# Mutating a minibinder against a GIY-YIG domain

The surface this binder covers is a patchwork of helices, loops and short strands, rich in arginine and lysine, with a few exposed hydrophobic side chains. It belongs to a GIY-YIG catalytic domain-containing protein from Actinomycetes.

Target: MTDAAAVARELCGPPTSAADTPTTVPRESGLYAWWAAPGTLPEVSGPAHPTAGGLELIYIGLAQDLRSRVAGNHLRGPTGSSTLRRALVALLMPSEGYTTRWTTDRVVPVDADELRVSEWMQAHLRVTWATHPDPKAVEGEVIAQLAPPLNQLHNKTHPSYRTIKAARAAYRASAGPRPQRTG

Starting binder, 63 residues: PDSVRDFLEELTEEEIKLFEEFLRENGLFDEVMYNRDVYWSFDELNELISKFKRWARRYRRRQ

Modelled complex:
Amino acid sequence: MTDAAAVARELCGPPTSAADTPTTVPRESGLYAWWAAPGTLPEVSGPAHPTAGGLELIYIGLAQDLRSRVAGNHLRGPTGSSTLRRALVALLMPSEGYTTRWTTDRVVPVDADELRVSEWMQAHLRVTWATHPDPKAVEGEVIAQLAPPLNQLHNKTHPSYRTIKAARAAYRASAGPRPQRTG
Amino acid sequence: PDSVRDFLEELTEEEIKLFEEFLRENGLFDEVMYNRDVYWSFDELNELISKFKRWARRYRRRQ
């Protein structure tokens, strides 16, 4: 079994509720995966979890500190620190009614909606992880093997690629034209 | 692009490997790659991309 195959298998292990990740995810380097029930994300589906029924893979990432990344950047936000959160906001904006605004250079949800995104993730998502001393070395192969729908990097042939790209473009446009101040 | 990840998403797999080599040669690999999902300032991201493009031209001449 290759190093990437072992990581991919471990990522398909027993999932943890997103709400429990601040106390269960270790402070080690590695990869993580996010899971959701089928139909949770509009027009997006992912591969089924092989043993935990009713879950589909949605996203894979890496971190030097898995707890900080999963429970912090992704779960707590802000959306500017998390590609996963940006994809979720983009996909859920029509149904959840998230409002966006410009910072100096970038589009983000308003503060109240940042909290709503975090609450949504706690209610709907599960997490797995695999510790690894050099996660960047295996990331591309793990993504190729598991085919998560929300990953754009290393994933251009995925059937959801264009749907996610379009959603992210609509998200970026949702705050209107950039204000005339210098960035 | 808004982030390093957005920039990487526009690259081929070969170009991603080249960018990673650029980061390693300049001591930037961990700082940049483990923060690739964060919004960067417009100026900082453009400067990084410009440095990479200049480095890549030099790298290819060395080959």
């Amino acid at each position: 079994m290759t190093d990437a195959a072992a990581v991919a298998r471990e990522l398909c292990g027993p999932p943890t509720s997103a709400a429990d990740t601040p106390t269960t995810v270790p402070r080690e380097s590695g990869l993580y995966a996010w899971w959701a029930a089928p139909g949770t994300l509009p027009e997006v589906s992912g591969p089924a979890h092989p043993t935990a029924g009713g879950l589909e893979l949605i996203y894979i990432g890496l971190a030097q500190d898995l707890r900080s990344r999963v429970a912090g950047n992704h779960l707590r936000g802000p959306t500017g620190s998390s590609t996963l959160r940006r994809a979720l906001v983009a996909l859920l904006m029509p149904s959840e009614g998230y409002t966006t605004r410009w910072t100096t250079d970038r589009v983000v949800p308003v503060d109240a909606d940042e909290l709503r995104v975090s609450e949504w993730m706690q209610a709907h998502l599960r997490v797995t992880w695999a510790t690894h001393p050099d996660p960047k070395a295996v990331e591309g192969e793990v993504i190729a093997q598991l085919a998560p729908p929300l990953n754009q990097l290393h994933n251009k042939t995925h059937p959801s690629y264009r749907t996610i790209k379009a959603a992210r473009a609509a998200y970026r446009a949702s705050a209107g034209p950039r204000p005339q101040r210098t960035g | 692009p808004d982030s390093v990840r957005d920039f990487l998403e526009e690259l081929t797999e070969e170009e991603i490997k080249l960018f990673e080599e650029f980061l390693r040669e300049n001591g930037l690999f961990d700082e940049v790659m483990y923060n690739r999902d964060v919004y960067w300032s417009f100026d900082e991201l453009n400067e990084l991309i410009s440095k990479f493009k200049r480095w890549a031209r030099r790298y290819r001449r060395r080959q």

Every structure here is a prediction, and each verdict on binding is computed from those models, not measured. Each round mutates the baseline, meaning the best design so far.

## Round 1: Glu9 to Leu, Leu11 to Gln, Tyr39 to Asn

Together, these mutations are predicted to bind far worse. In the baseline, the binder's Glu9 forms a salt bridge with target Arg168, and Leu11 hydrogen-bonds through its backbone to target Lys156. Binder Tyr39 lies against the target's Gly80, Arg86, Arg106 and Val108. Losing both a charge and a ring could be costly, but the variant has no reliable pose to inspect.

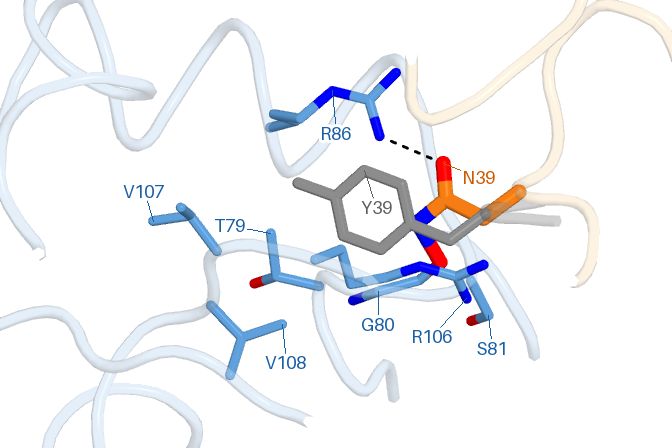
Tyr39 to Asn near target Gly80, Arg86 and Arg106, with the old side chain gray, the new one orange and target residues blue. Dashes in these pictures mark polar contacts in a single prediction; some don't hold up in repeat predictions, and the text doesn't count them.

## Round 2: Pro1 to Lys, Leu8 to Gln, Glu10 to Ala

This trio underperforms badly in silico. Binder Pro1 and Glu10 only graze the target, while Leu8, in the first helix, rests on target Leu153. Polar glutamine may suit that greasy contact poorly, though the uncertain model cannot single it out.

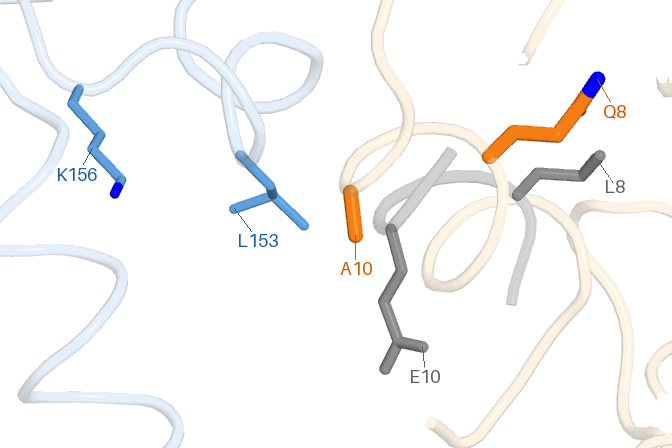
Leu8 to Gln and Glu10 to Ala, with target Leu153 and Lys156.

## Round 3: Val38 to Leu

Predicted binding is much worse. Val38 sits in a binder loop against target Ser81, and with leucine there the binder finds no convincing placement. The contacts don't explain why one extra carbon matters so much.

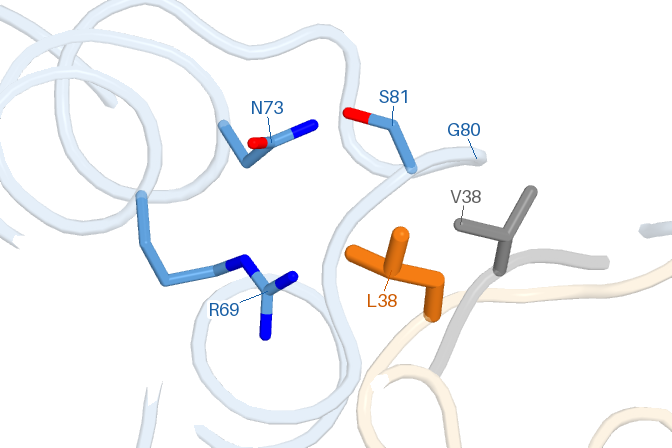
Val38 to Leu, with target Arg69, Asn73, Gly80 and Ser81.

## Round 4: Asp2 to Trp, Glu10 to Tyr, Val38 to Gln

The variant underperforms by a wide margin in silico. Binder Asp2 pairs with target Arg106 and Arg172, salt bridges that tryptophan cannot make. Removing two acids plausibly hurts on so basic a surface, but the Ser81 contact changes too, and no clear pose emerges.

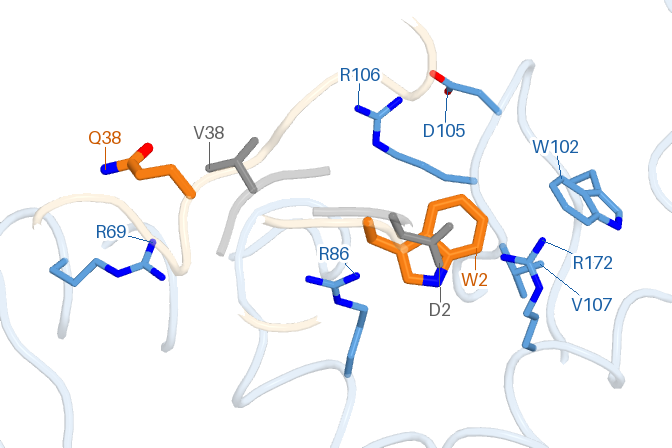
Asp2 to Trp and Val38 to Gln, with target Arg69, Arg106 and Arg172.

## Round 5: Glu20 to Pro, Phe29 to His, Arg36 to Lys

This combination is predicted to bind worse. Proline, an awkward fit in the binder's second helix, gives up Glu20's salt bridge to target Lys136, while His29 touches that lysine as Phe29 does. Lys36 keeps the salt bridge to target Glu139 but loses the packing on Leu62.

Elsewhere, binder Asp30 picks up Lys136, while the backbone hydrogen bonds from Glu9 and Leu11 to target Lys156 disappear. The losses seem to outweigh the gains.

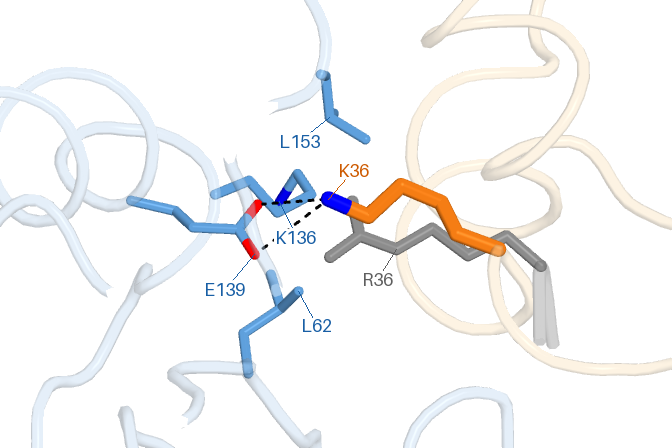
Arg36 to Lys, with target Leu62, Lys136 and Glu139.

## Round 6: Glu9 to Met, Glu13 to Ser, Asp30 to Gln

The result is far worse predicted binding, with no dependable pose. Methionine cannot reproduce Glu9's bridge to target Arg168, and serine may be too short for Glu13's hydrogen bond to target His154. Binder Asp30 has little contact to lose.

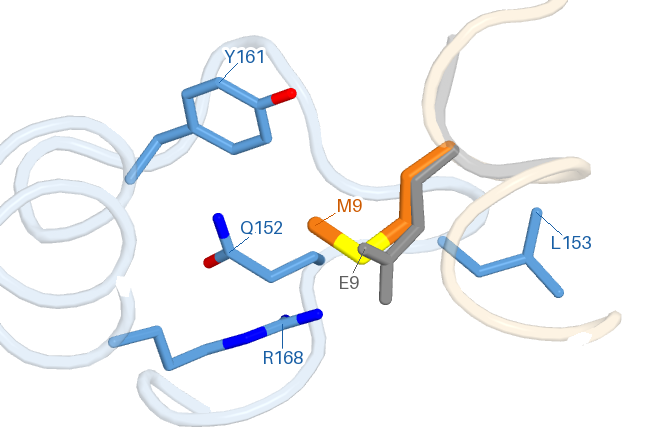
Glu9 to Met laid onto the baseline's pose, with target Gln152, Leu153 and Arg168.

## Round 7: Glu15 to Asp

In silico, this mutation underperforms heavily. Glu15, in the binder's second helix, has no lasting contact with the target, so contacts offer no explanation. Aspartate is less comfortable in helices, which might contribute to the uncertain pose.

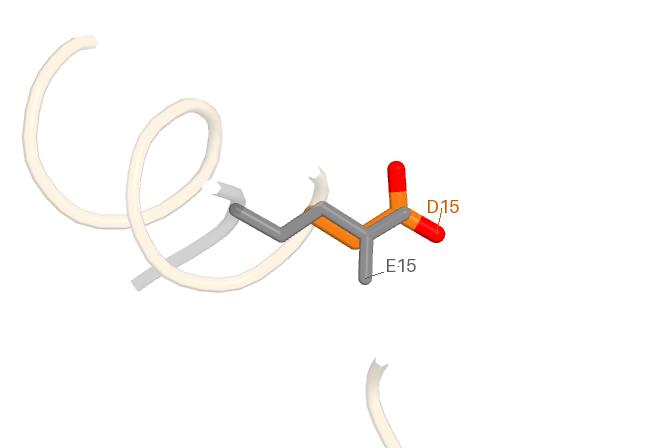
Glu15 to Asp, with no target residue close enough to draw.

## Round 8: Tyr34 to Phe

The phenylalanine variant is predicted to bind far worse. Tyr34, in the binder's third helix, nestles against target Leu62, Ala63, Gln64 and Pro135. Only the hydroxyl is removed, yet the pose becomes unreliable. That group may matter, although no hydrogen bond to the target accounts for it.

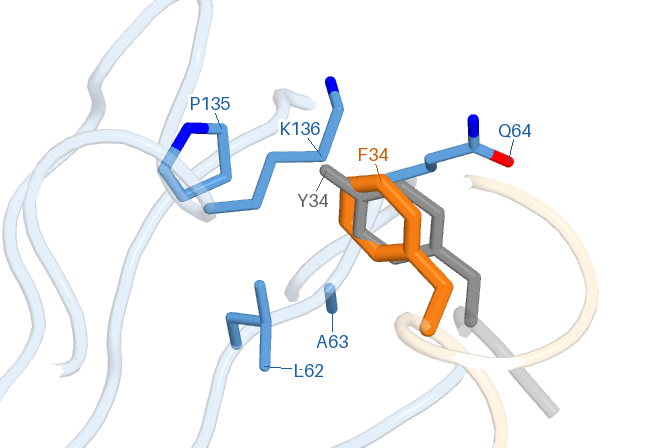
Tyr34 to Phe, with target Leu62, Ala63, Gln64 and Pro135.

## Round 9: Tyr39 to Ala

Alanine here underperforms severely in silico and leaves the docking unresolved. Besides packing on the target's Arg86 and Arg106, binder Tyr39 hydrogen-bonds to the backbone of Val107. A methyl group can replace neither role, so this single mutation suggests the side chain is an anchor.

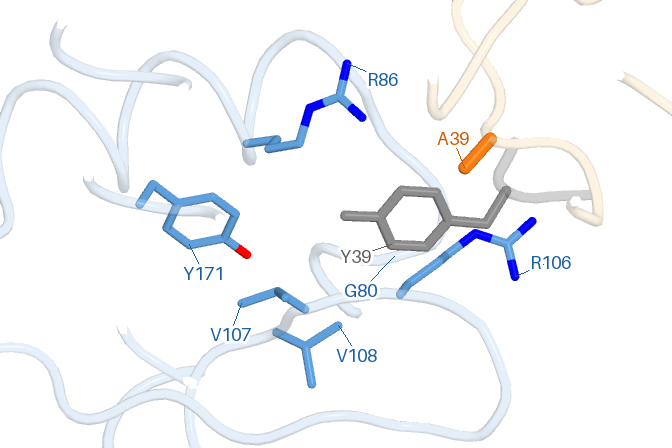
Tyr39 to Ala, with target Gly80, Arg86, Arg106 and Val107.

## Round 10: Asp6 to Glu, Glu13 to Met, Val38 to Ala

These three are predicted to bind much worse. Glutamate keeps the charge that binder Asp6 offers target Arg168 but changes its reach. Methionine lacks Glu13's carboxylate for target His154, and alanine offers Ser81 less surface. Without a trustworthy pose, any of them could be responsible.

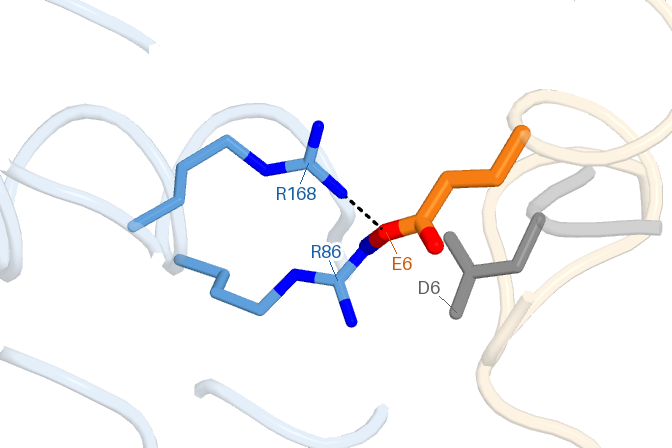
Asp6 to Glu, with target Arg86 and Arg168.

## Round 11: Pro1 to Phe, Leu8 to Met, Val38 to Leu

This set outperforms the baseline by a wide margin in silico and replaces it. Binder Phe1 makes no stable target contact, Met8 takes over the packing on target Leu153, and Leu38 still rests on Ser81. Elsewhere, binder Glu10 gains a salt bridge to target Lys165 and Ile16 reaches Leu153, while Asp37 stops packing on Thr83.

The gain may come from a better seating of the first two helices, but no single mutation can claim it. Val38 to Leu alone fared far worse in round 3, so its effect appears to depend on context.

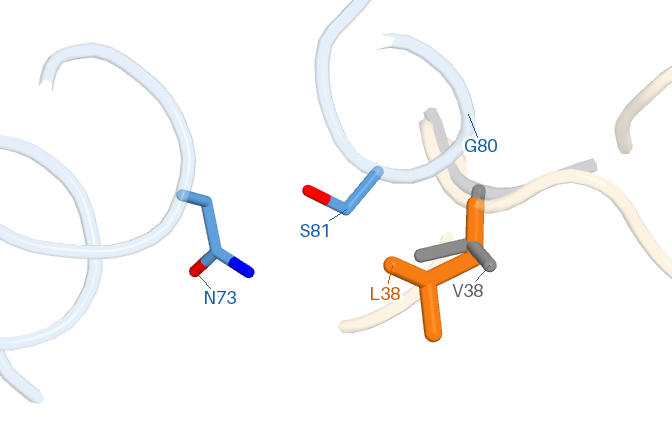
Val38 to Leu, with target Asn73, Gly80 and Ser81.

## Round 12: Glu9 to Ser, Asp37 to Ile, Trp40 to Gln

Against the new baseline, predicted binding is far worse and the pose uncertain. Binder Asp37 makes a salt bridge to target Arg69 and a hydrogen bond to Thr83, neither of which isoleucine's side chain can supply. Serine also forfeits Glu9's charge. Trp40 binds target Arg106 through its backbone, so that mutation is harder to judge.

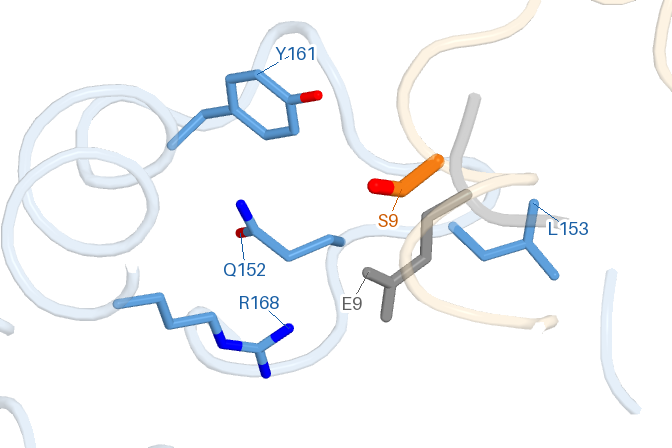
Glu9 to Ser, with target Gln152, Leu153 and Arg168.

## Round 13: Ile16 to Val

Valine underperforms sharply in silico. Ile16, in the binder's second helix, leans on target Leu153 and His154. A side chain one carbon shorter may not span both, though the model is too unsure of the pose to show it.

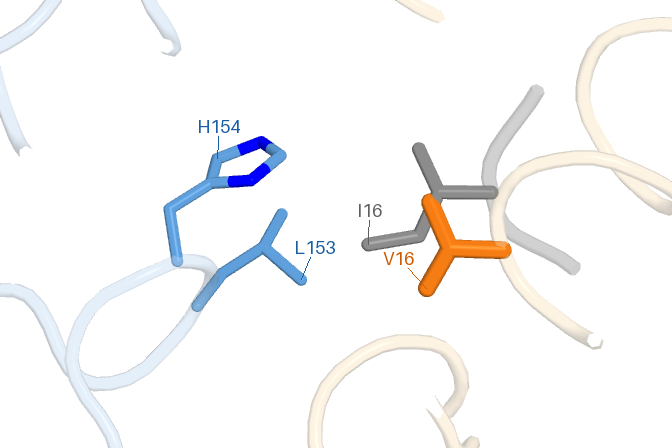
Ile16 to Val, with target Leu153 and His154.

## Round 14: Glu9 to Ala, Tyr34 to Leu, Tyr39 to Gly

This variant is predicted to bind far worse. It strips the binder of an acid facing target Arg168, the ring beside Pro135 and the ring against Arg86. Weakening three separate sites probably explains why no credible complex appears.

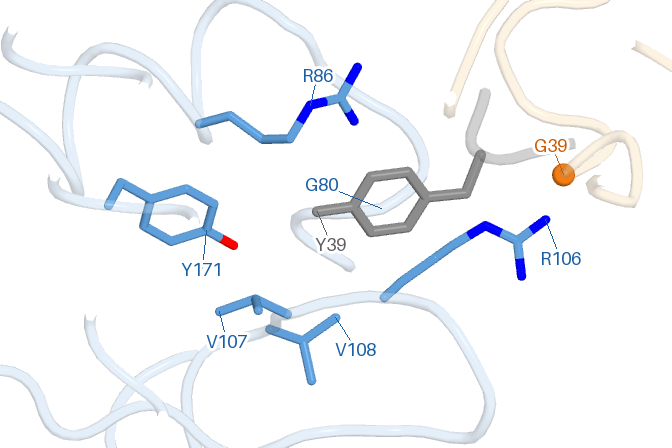
Tyr39 to Gly laid onto the baseline's pose, with target Gly80, Arg86 and Arg106.

## Round 15: Tyr34 to Gln

Glutamine underperforms greatly in silico, with no settled pose. It is polar but lacks a flat ring to lay against target Leu62 and Pro135. Taken with round 8, this suggests the site prefers tyrosine's combination of ring and hydroxyl.

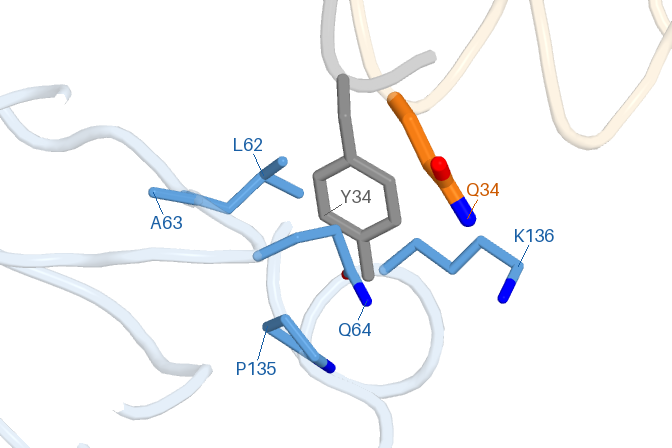
Tyr34 to Gln, with target Leu62, Ala63, Gln64 and Pro135.

## Round 16: Phe42 to Arg

Arginine is predicted to bind better, and it joins the baseline. Phe42, in the binder's fourth helix, only brushes the target in the previous model. Arg42 hydrogen-bonds to the backbone of target Asp105 and packs on Arg106, while binder Arg5 gains a hydrogen bond to target Tyr59. These contacts apparently outweigh the nearby positive charges of target Arg106 and Arg178.

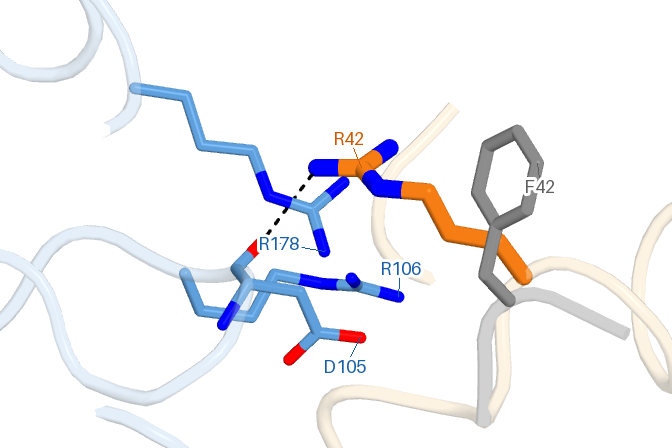
Phe42 to Arg, with target Asp105, Arg106 and Arg178.

## The resulting design

The best design carries Pro1 to Phe, Leu8 to Met, Val38 to Leu and Phe42 to Arg. It is predicted to bind far better than the starting binder, with a confidently modelled interface.

Final binder: FDSVRDFMEELTEEEIKLFEEFLRENGLFDEVMYNRDLYWSRDELNELISKFKRWARRYRRRQ

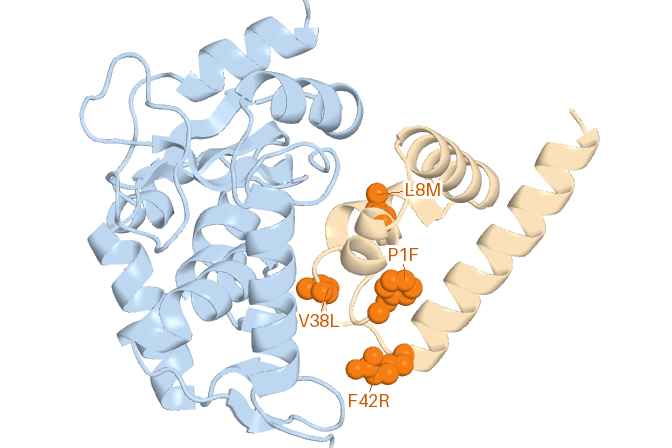
The final complex, with the target pale blue, the binder pale orange and side chains that differ from the start as orange spheres.

## What this target wants

The predictions favor tyrosine at binder positions 34 and 39, the first against target Leu62 and Pro135, the second against Arg86 and Arg106. They also favor hydrophobic cover for target Leu153, supplied by Met8 and Ile16. At position 42, arginine does better than phenylalanine, probably by reaching the target's Asp105 backbone.

Acids meet the target's basic residues: binder Asp2 pairs with Arg106, Asp6 and Glu9 with Arg168, Glu10 with Lys165, Glu20 with Lys136, and Asp37 with Arg69. Binder Glu13 hydrogen-bonds to His154, and Arg36 pairs with Glu139. These residues were only mutated in groups, so their individual worth is less certain.

The models argue against replacing either tyrosine, shortening Ile16 or Glu15, and neutralizing the interface acids. Even conservative mutations can cost heavily in silico, and Leu38 is favored only in the company of Phe1 and Met8.